Interviewer: What surface of the target does the binder cover?

Designer: A helical face and the edge of a neighbouring strand on a nucleotidyltransferase domain-containing protein from Candidatus Acidulodesulfobacterales. All structures and binding outcomes here are computed, not measured.

Interviewer: The target sequence is: MKSLKTLNLKDNEVQAITELKKRILQLYPDAAIVLFGSKARGDFNKDSDIDLLILLDAAVNSKVESNIISNALSNVYLKYPDNVFNILIKNENEWNHYKGNPFLKENINKEGIYI

The starting nanobody, numbered sequentially along its chain, is: QVQLVESVGGLVQPGDSLRLSCAASGPLSMIFMEAWFRQVPGKEREFVSHIDDDDGPAYADSVEGRFTISRDSAKRTVYLQMNTLAPEDTAAYYCAALVFKRNSGGLIFVRMSWGQGTLVTVSS

The predicted pose of the binder on its target:
């Protein structure tokens, strides 16, 4: 797992991402978390969002999404309320065979960093 | 977008009670959790209380037993009942809501939305 410190992020952002990863793994122990977008590319500014792909072994439906928001993201926002997260939650097998927007998948494969 | 408006705070004496309200407008189905934070000038904003649909209310240690958060869904309003107020409770109080929005690509935008803040002063 690549260290978040090598990404030149603010301390508050590193703390928030670390807490979120911990809480997601408590809910879904086999989850993989991939940072993408400007924070992964290194071309971000201080106001840039934190873009994460969350890959699960389980099927992803509205209940799984709500569980992550309620029982992981909400806790992170209570501690680190100034962060802004954008998340994409996918089943890993379906992501590997994803046929939707091929540019989205290609961009994440190119720039994504497993954290 | 979700908008939050706090009631007017006030100047009170130690031991007094005060009730704050926070009225929400906009799409309430996008709200996941409501919370209260407070900020003393020159310090970071600190958590006070939150309420969500599943787990019931929770409180910071410094206010537990004295403050009560509640929700009136019919009025789209969240309340903070503050009892046994002390000078250390003097702060700007902010209502907040955790909201989300999904775009057509499935990306979920998660944001804390904030009220304007309302000042509560407990005389020393």
């Amino acid at each position: 797992m690549k260290s978040l410190k090598t990404l030149n992020l603010k301390d508050n952002e590193v703390q928030a991402i670390t807490e979120l990863k911990k809480r997601i793994l408590q809910l879904y122990p086999d989850a993989a978390i991939v940072l993408f977008g400007s924070k992964a590319r290194g071309d971000f500014n201080k106001d840039s969002d934190i873009d994460l792909l969350i890959l699960l072994d389980a099927a992803v439906n509205s209940k799984v999404e709500s569980n992550i928001i309620s029982n992981a993201l909400s806790n992170v926002y209570l501690k680190y309320p100034d962060n802004v997260f954008n998340i994409l939650i996918k089943n890993e097998n379906e992501w590997n065979h994803y046929k939707g927007n091929p540019f989205l998948k290609e961009n994440i494969n190119k720039e994504g960093i497993y954290i | 977008q979700v908008q939050l408006v706090e009631s007017v705070g006030g100047l009170v004496q130690p031991g007094d009670s005060l009730r704050l309200s926070c009225a929400a407008s906009g799409p309430l189905s996008m709200i996941f959790m409501e919370a209260w934070f407070r900020q003393v000038p020159g310090k970071e904003r600190e958590f006070v209380s939150h309420i969500d649909d599943d787990d019931g209310p929770a409180y910071a240690d410094s206010v537990e037993g004295r403050f009560t958060i509640s929700r009136d869904s019919a009025k789209r309003t969240v309340y903070l009942q503050m009892n046994t107020l002390a000078p250390e409770d003097t702060a700007a109080y902010y209502c907040a809501a955790l909201v989300f929005k999904r775009n057509s690509g499935g990306l979920i935008f998660v944001r804390m939305s904030w009220g304007q803040g309302t000042l509560v002063t407990v005389s020393s």

What about the nanobody mutation Ile108Leu?

Designer: Ile108, in CDR3, rests against the target's Glu65 and Ile87 and forms a backbone hydrogen bond with Ile87. Predicted binding is unchanged. Leucine, similar in size and chemistry, keeps all of this. The starting design remains the running best.

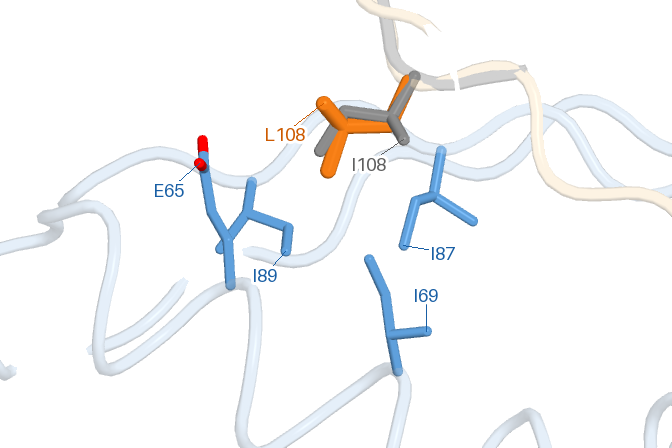
Ile108Leu near Glu65 and Ile87, with the old side chain gray, the new one orange and target residues blue. Dashes in these pictures mark polar contacts in a single prediction; some don't hold up in repeat predictions, and the text doesn't count them.

Interviewer: And Leu98Asp?

Designer: This CDR3 leucine lies against the target's helical Ser74 and Tyr77. The variant is predicted to bind far worse. Aspartate hydrogen-bonds to Ser74 but loses Tyr77, and burying a charge in place of a hydrophobic group is probably costly.

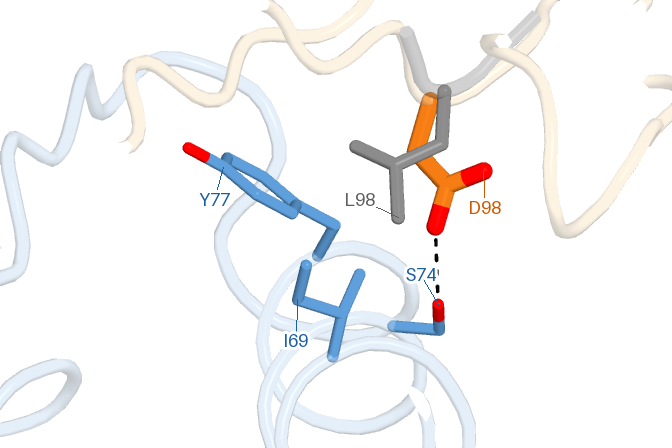
Leu98Asp with target Ser74 and Tyr77.

Interviewer: What does Arg111Trp do?

Designer: Arg111 makes a salt bridge with the target's Asp49, hydrogen-bonds to Asn86 and touches Val84. The mutation is predicted to be harmless. Tryptophan keeps only Val84, which suggests those polar links are dispensable here.

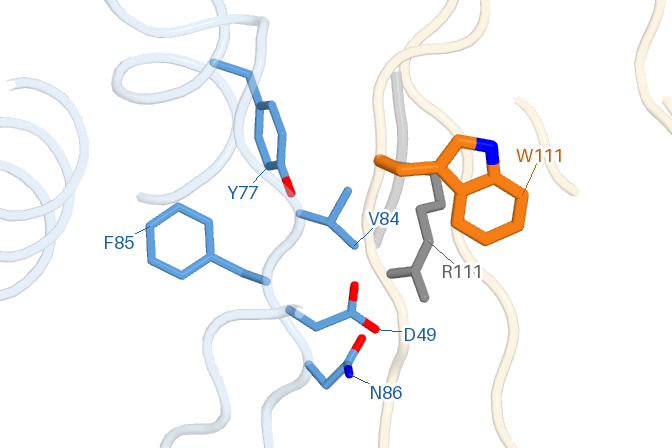
Arg111Trp with target Asp49, Val84 and Asn86.

Interviewer: How about Gly105Arg, Ile108Val and Arg111Asn together?

Designer: Gly105 grazes the target's Leu88, Ile108 meets Glu65 and Ile87, and Arg111 reaches Asp49, Val84 and Asn86. Predicted binding is reduced. Arg105 adds only glancing contacts, Val108 loses Glu65, and Asn111 retains just Val84. A looser CDR3 may be responsible, but no mutation can be singled out.

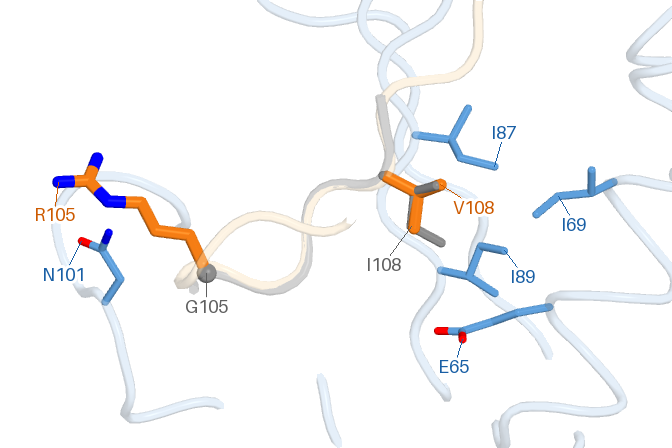
Ile108Val and Gly105Arg with target Glu65, Ile87 and Asn101.

Interviewer: What happens with Val110Arg?

Designer: Val110 nestles against the target's Leu73 and Tyr77, while its backbone hydrogen-bonds to Tyr77 and the backbone of Phe85. The calculation strongly disfavors the variant. Arginine only skims Tyr77 and Val84, both hydrogen bonds vanish, and the binder shifts. This hydrophobic spot probably cannot accommodate a charge.

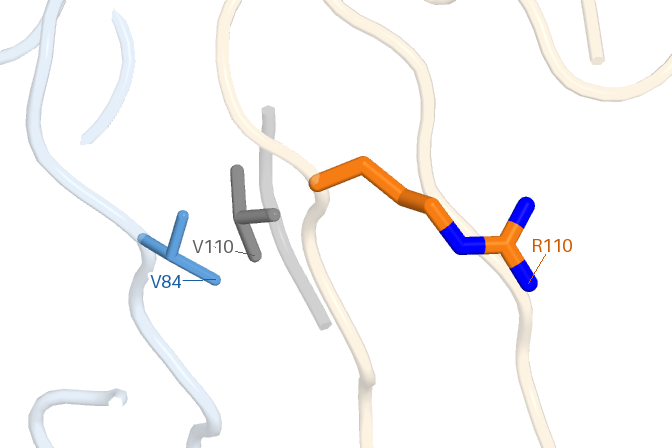
Val110Arg near target Val84, with the old binder laid onto the new pose.

Interviewer: And Phe32Ile, Ala35Arg and His50Leu?

Designer: In CDR1, Phe32 covers the target's Ser66, Ile69 and Ser70, and Ala35 brushes Leu78, which CDR2's His50 presses against. The combination is expected to hurt. Ile32 has no lasting contact and Leu50 hardly reaches Leu78, though Arg35 hydrogen-bonds to the backbone of Ser74. Thinner coverage of the helix may explain it.

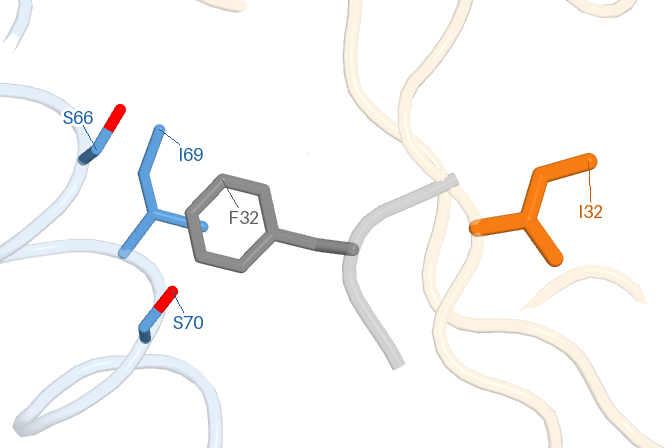
Phe32Ile with target Ser66, Ile69 and Ser70.

Interviewer: What about Ala35Arg with Leu98Tyr and Arg111Tyr?

Designer: The original residues touch the target at Leu78 lightly, at Ser74 and Tyr77, and at Asp49, Val84 and Asn86, respectively. Predicted binding is greatly reduced. Arg35 and the binder's Tyr98 hydrogen-bond to the helix backbone, while Tyr111 keeps only Val84. The binder's Phe32 and Met33 lose contacts, so the added bulk may displace CDR1.

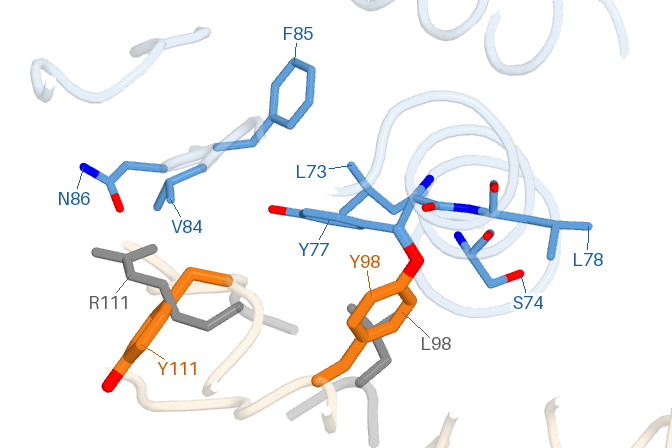
Leu98Tyr and Arg111Tyr with target Ser74, Tyr77 and Val84.

Interviewer: How does Phe109Arg fare?

Designer: Phe109 leans on Asn86 in the target's strand. This variant is predicted to bind better and becomes the running best. Arginine forms a salt bridge with Asp49 and lies against Val84. A long, positive side chain probably suits the nearby acid better than an uncharged ring does.

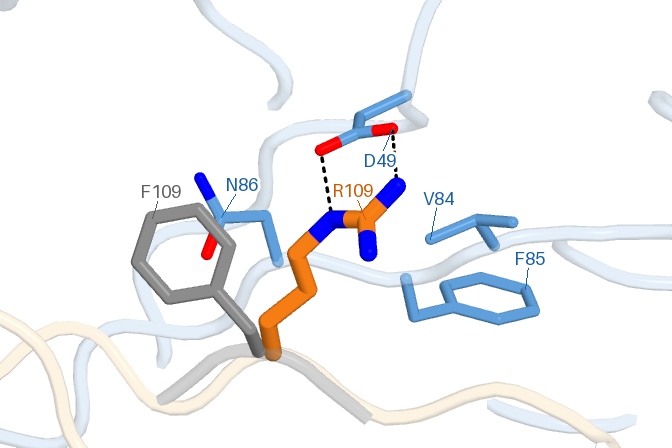
Phe109Arg with target Asp49, Val84 and Asn86.

Interviewer: On that background, what about Met33Phe, Gly105Asp and Leu107Ile?

Designer: Met33 contacts the target's Ser74 and Leu78, Gly105 grazes Leu88, and Leu107 sits on Asn86 and Leu88. Predicted binding is unchanged. Phe33 keeps the same partners, Asp105 hydrogen-bonds to Asn101, and both Asp105 and Ile107 reach Leu104. A salt bridge from the binder's Arg45 to Asp82 is lost, possibly offsetting those gains.

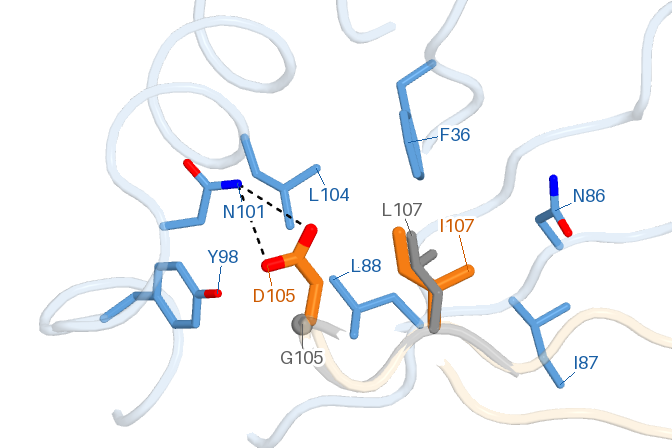
Leu107Ile and Gly105Asp with target Leu88, Asn101 and Leu104.

Interviewer: And Met33Phe alone?

Designer: Methionine spans the target's Ser74 and Leu78. The swap is predicted to be harmless. Phenylalanine covers the same pair, so either hydrophobic side chain seems adequate.

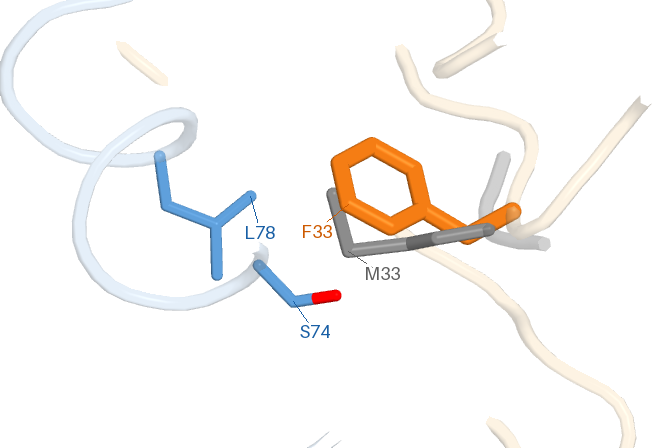
Met33Phe with target Ser74 and Leu78.

Interviewer: What about Leu98Tyr by itself?

Designer: Leucine touches the target's Ser74 and Tyr77. The mutation is predicted to be harmful. Tyrosine adds Ile69 and Leu73 and hydrogen-bonds to the helix backbone, but the binder's Met33 loses Ser74 and its Val110 loses Leu73. The ring probably crowds its neighbours. Together with the aspartate result, this suggests a site for a medium-sized hydrophobic residue.

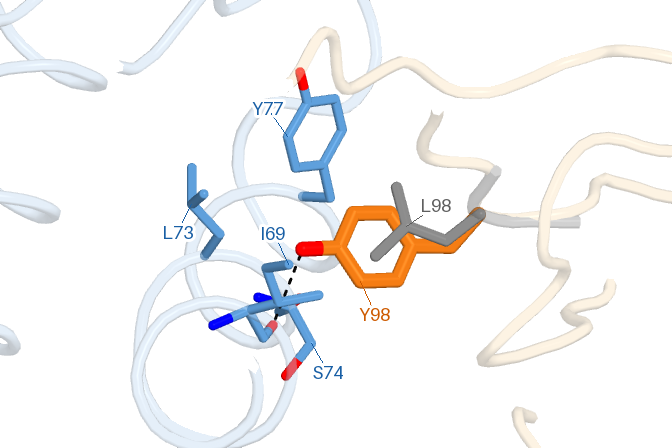
Leu98Tyr with target Ile69, Leu73, Ser74 and Tyr77.

Interviewer: And Asp54Leu, Leu98Tyr and Ile108Leu together?

Designer: Asp54, in CDR2, skims the target's Ser70, Leu98 meets Ser74 and Tyr77, and Ile108 touches Glu65 and bonds to Ile87's backbone. The variant is predicted to bind much worse. Leu54 still only skims Ser70, Leu108 adds packing on Ile87, and the tyrosine sits as before. It likely contributes, but the contacts don't explain the larger drop.

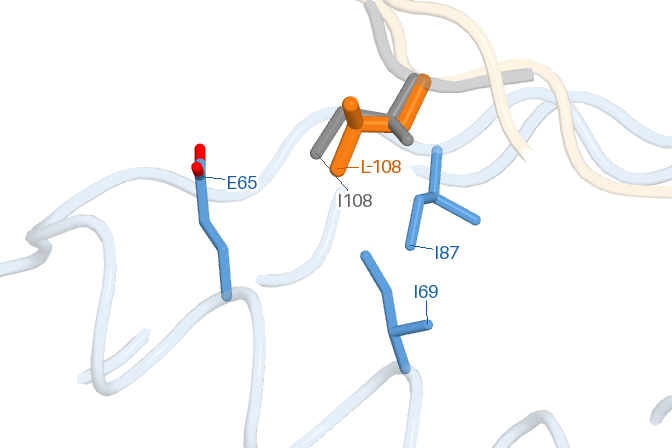
Ile108Leu with target Glu65, Ile69 and Ile87.

Interviewer: What does Leu107Ile do alone?

Designer: Leu107 rests on the target's Asn86 and Leu88. Predicted binding stays about the same. Isoleucine keeps both, so the position of the branch apparently matters little.

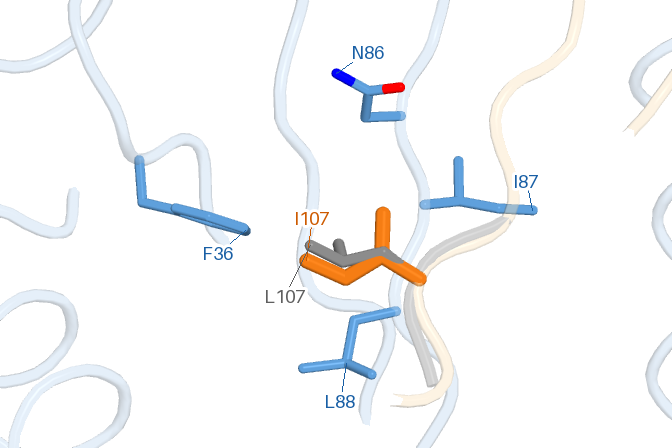
Leu107Ile with target Asn86 and Leu88.

Interviewer: And Val110Phe?

Designer: Valine contacts the target's Leu73 and Tyr77, with backbone hydrogen bonds to Tyr77 and Phe85. The calculation is indifferent to this mutation. Phenylalanine preserves all that and reaches Ile69 and Ile87, while the binder's Ile108 loses Glu65. There seems to be room for a ring, so arginine's problem is probably charge more than size.

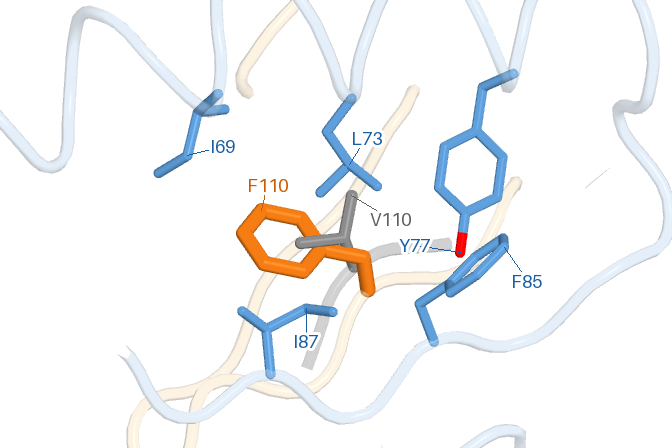
Val110Phe with target Ile69, Leu73, Tyr77 and Ile87.

Interviewer: How about Gly105Asp alone?

Designer: Glycine has only a glancing contact with the target's Leu88. Predicted binding is unchanged. Aspartate hydrogen-bonds to Asn101 and touches Leu104, but at the rim of the interface such a bond may merely replace one with water.

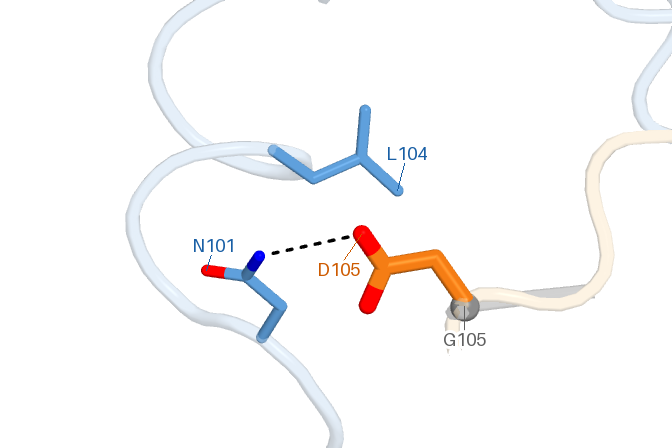
Gly105Asp with target Asn101 and Leu104.

Interviewer: What about Phe32Gly, Asn103Gln and Val110Pro?

Designer: Phe32 now covers the target's Ile69 and Ser70, Asn103 brushes Asn86, and Val110 holds Leu73, Tyr77 and Phe85. The set is disfavored by the calculation. Gly32 hardly reaches the helix, and Gln103 makes no stable contact. Proline keeps Leu73 and Tyr77 but, having no amide hydrogen, loses the backbone bond to Phe85. Either that or the missing ring could be responsible.

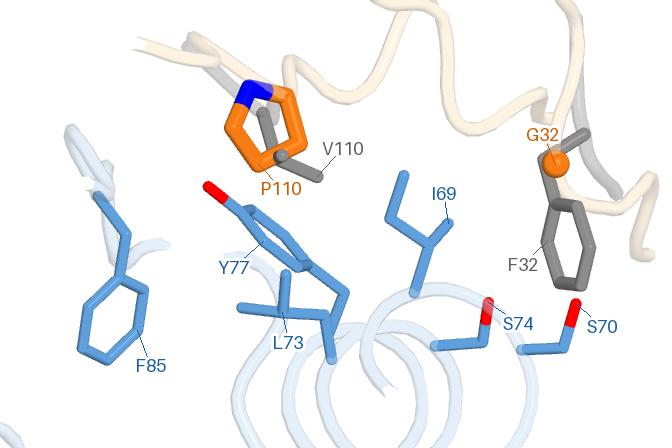
Val110Pro and Phe32Gly with target Ile69, Tyr77 and Phe85.

Interviewer: And Phe32Val, Met33Phe and Val110Phe?

Designer: Phe32 lies on the target's Ile69 and Ser70, Met33 on Ser74 and Leu78, and Val110 on Leu73 and Tyr77. Predicted binding is improved, making this the running best. Val32 keeps Ile69, Phe33 adds Tyr77, and Phe110 adds Ile69 and Ile87 with its backbone bonds intact. Each new phenylalanine is neutral alone, so shrinking residue 32 may let them settle better, but Phe32Val is never seen in isolation.

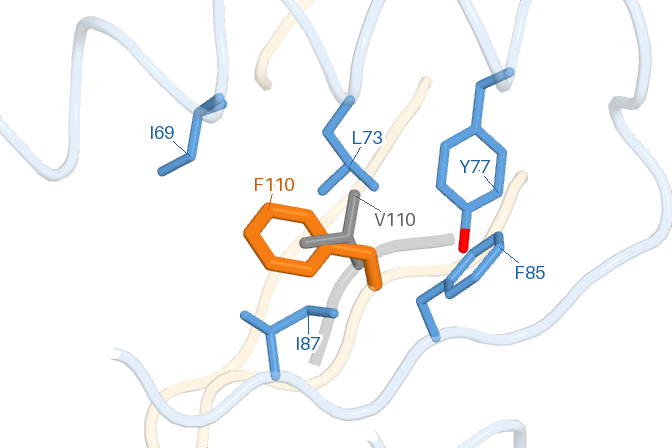
Val110Phe with target Ile69, Leu73, Tyr77 and Ile87.

Interviewer: From there, what does Gly105Arg do?

Designer: Gly105 lightly touches the target's Leu88, Lys90 and Tyr98. The mutation is expected neither to help nor to hurt. Arginine lies against Leu104. With either charge tolerated, this position looks peripheral.

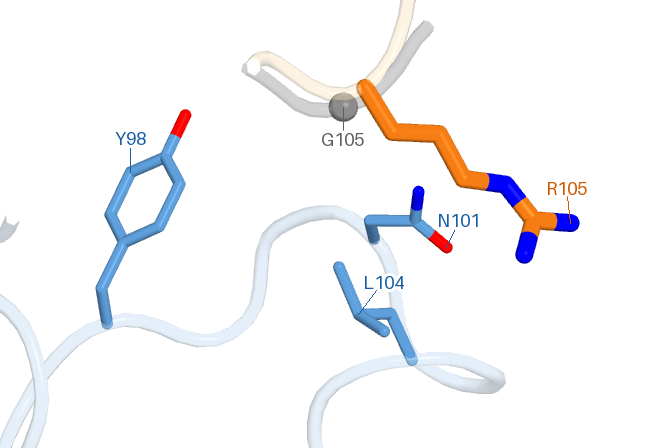
Gly105Arg with target Tyr98, Asn101 and Leu104.

Interviewer: And Val32Ile, Ala58Lys and Leu107Ile?

Designer: Val32 touches the target's Ile69, Ala58 has no regular partner, and Leu107 meets Asn86 and Leu88. Predicted binding is unchanged. Ile32 keeps Ile69, Lys58 finds no partner either, and Ile107 adds Leu104. These swaps probably disturb little.

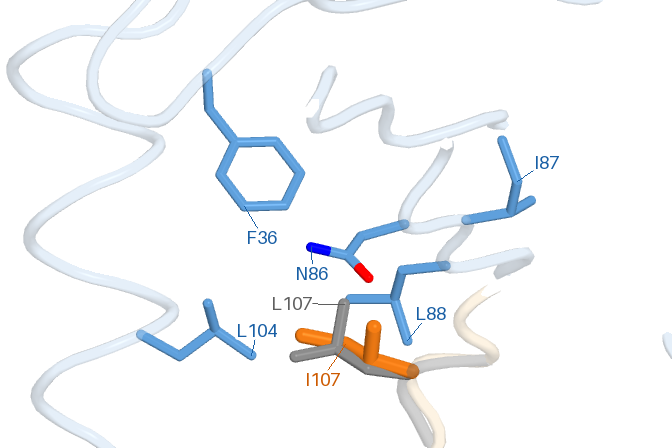
Leu107Ile with target Asn86, Leu88 and Leu104.

Interviewer: Which design comes out best overall?

Designer: The one carrying Phe32Val, Met33Phe, Phe109Arg and Val110Phe. It is predicted to bind better than the start, with a confidently modelled interface: QVQLVESVGGLVQPGDSLRLSCAASGPLSMIVFEAWFRQVPGKEREFVSHIDDDDGPAYADSVEGRFTISRDSAKRTVYLQMNTLAPEDTAAYYCAALVFKRNSGGLIRFRMSWGQGTLVTVSS

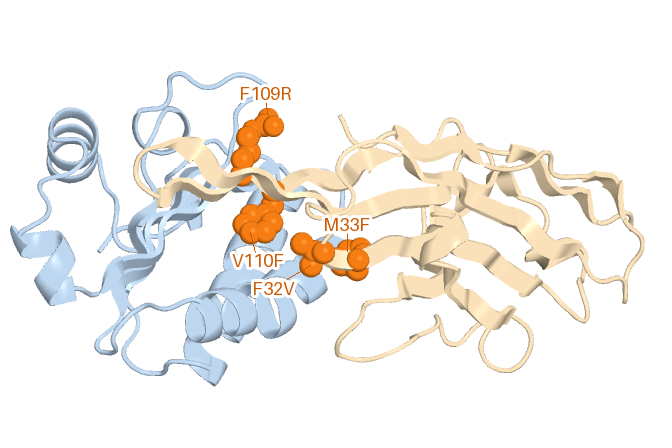
The final complex, with the target pale blue, the binder pale orange and changed side chains as orange spheres.

Interviewer: So what does this target want from a binder?

Designer: The predictions favor hydrophobic coverage of its helix at Ile69, Leu73, Tyr77 and Leu78. On the binder, that means leucine at 98, a nonpolar residue at 110, and best of all Val32, Phe33 and Phe110 together, with framework residues covering the target's Leu78 and Pro81. They also favor backbone pairing of binder residues 108 and 110 with the target's Ile87 and Phe85, and arginine at 109 facing Asp49. Binder positions 105 and 111 look permissive, and 107 and 108 accept leucine or isoleucine.

The predictions argue against aspartate or tyrosine at 98 and arginine at 110. Proline at 110 and arginine at 35 are suspect, though seen only in combinations. Extra contacts bring no dependable gain, especially at the rim or when they displace a neighbour's.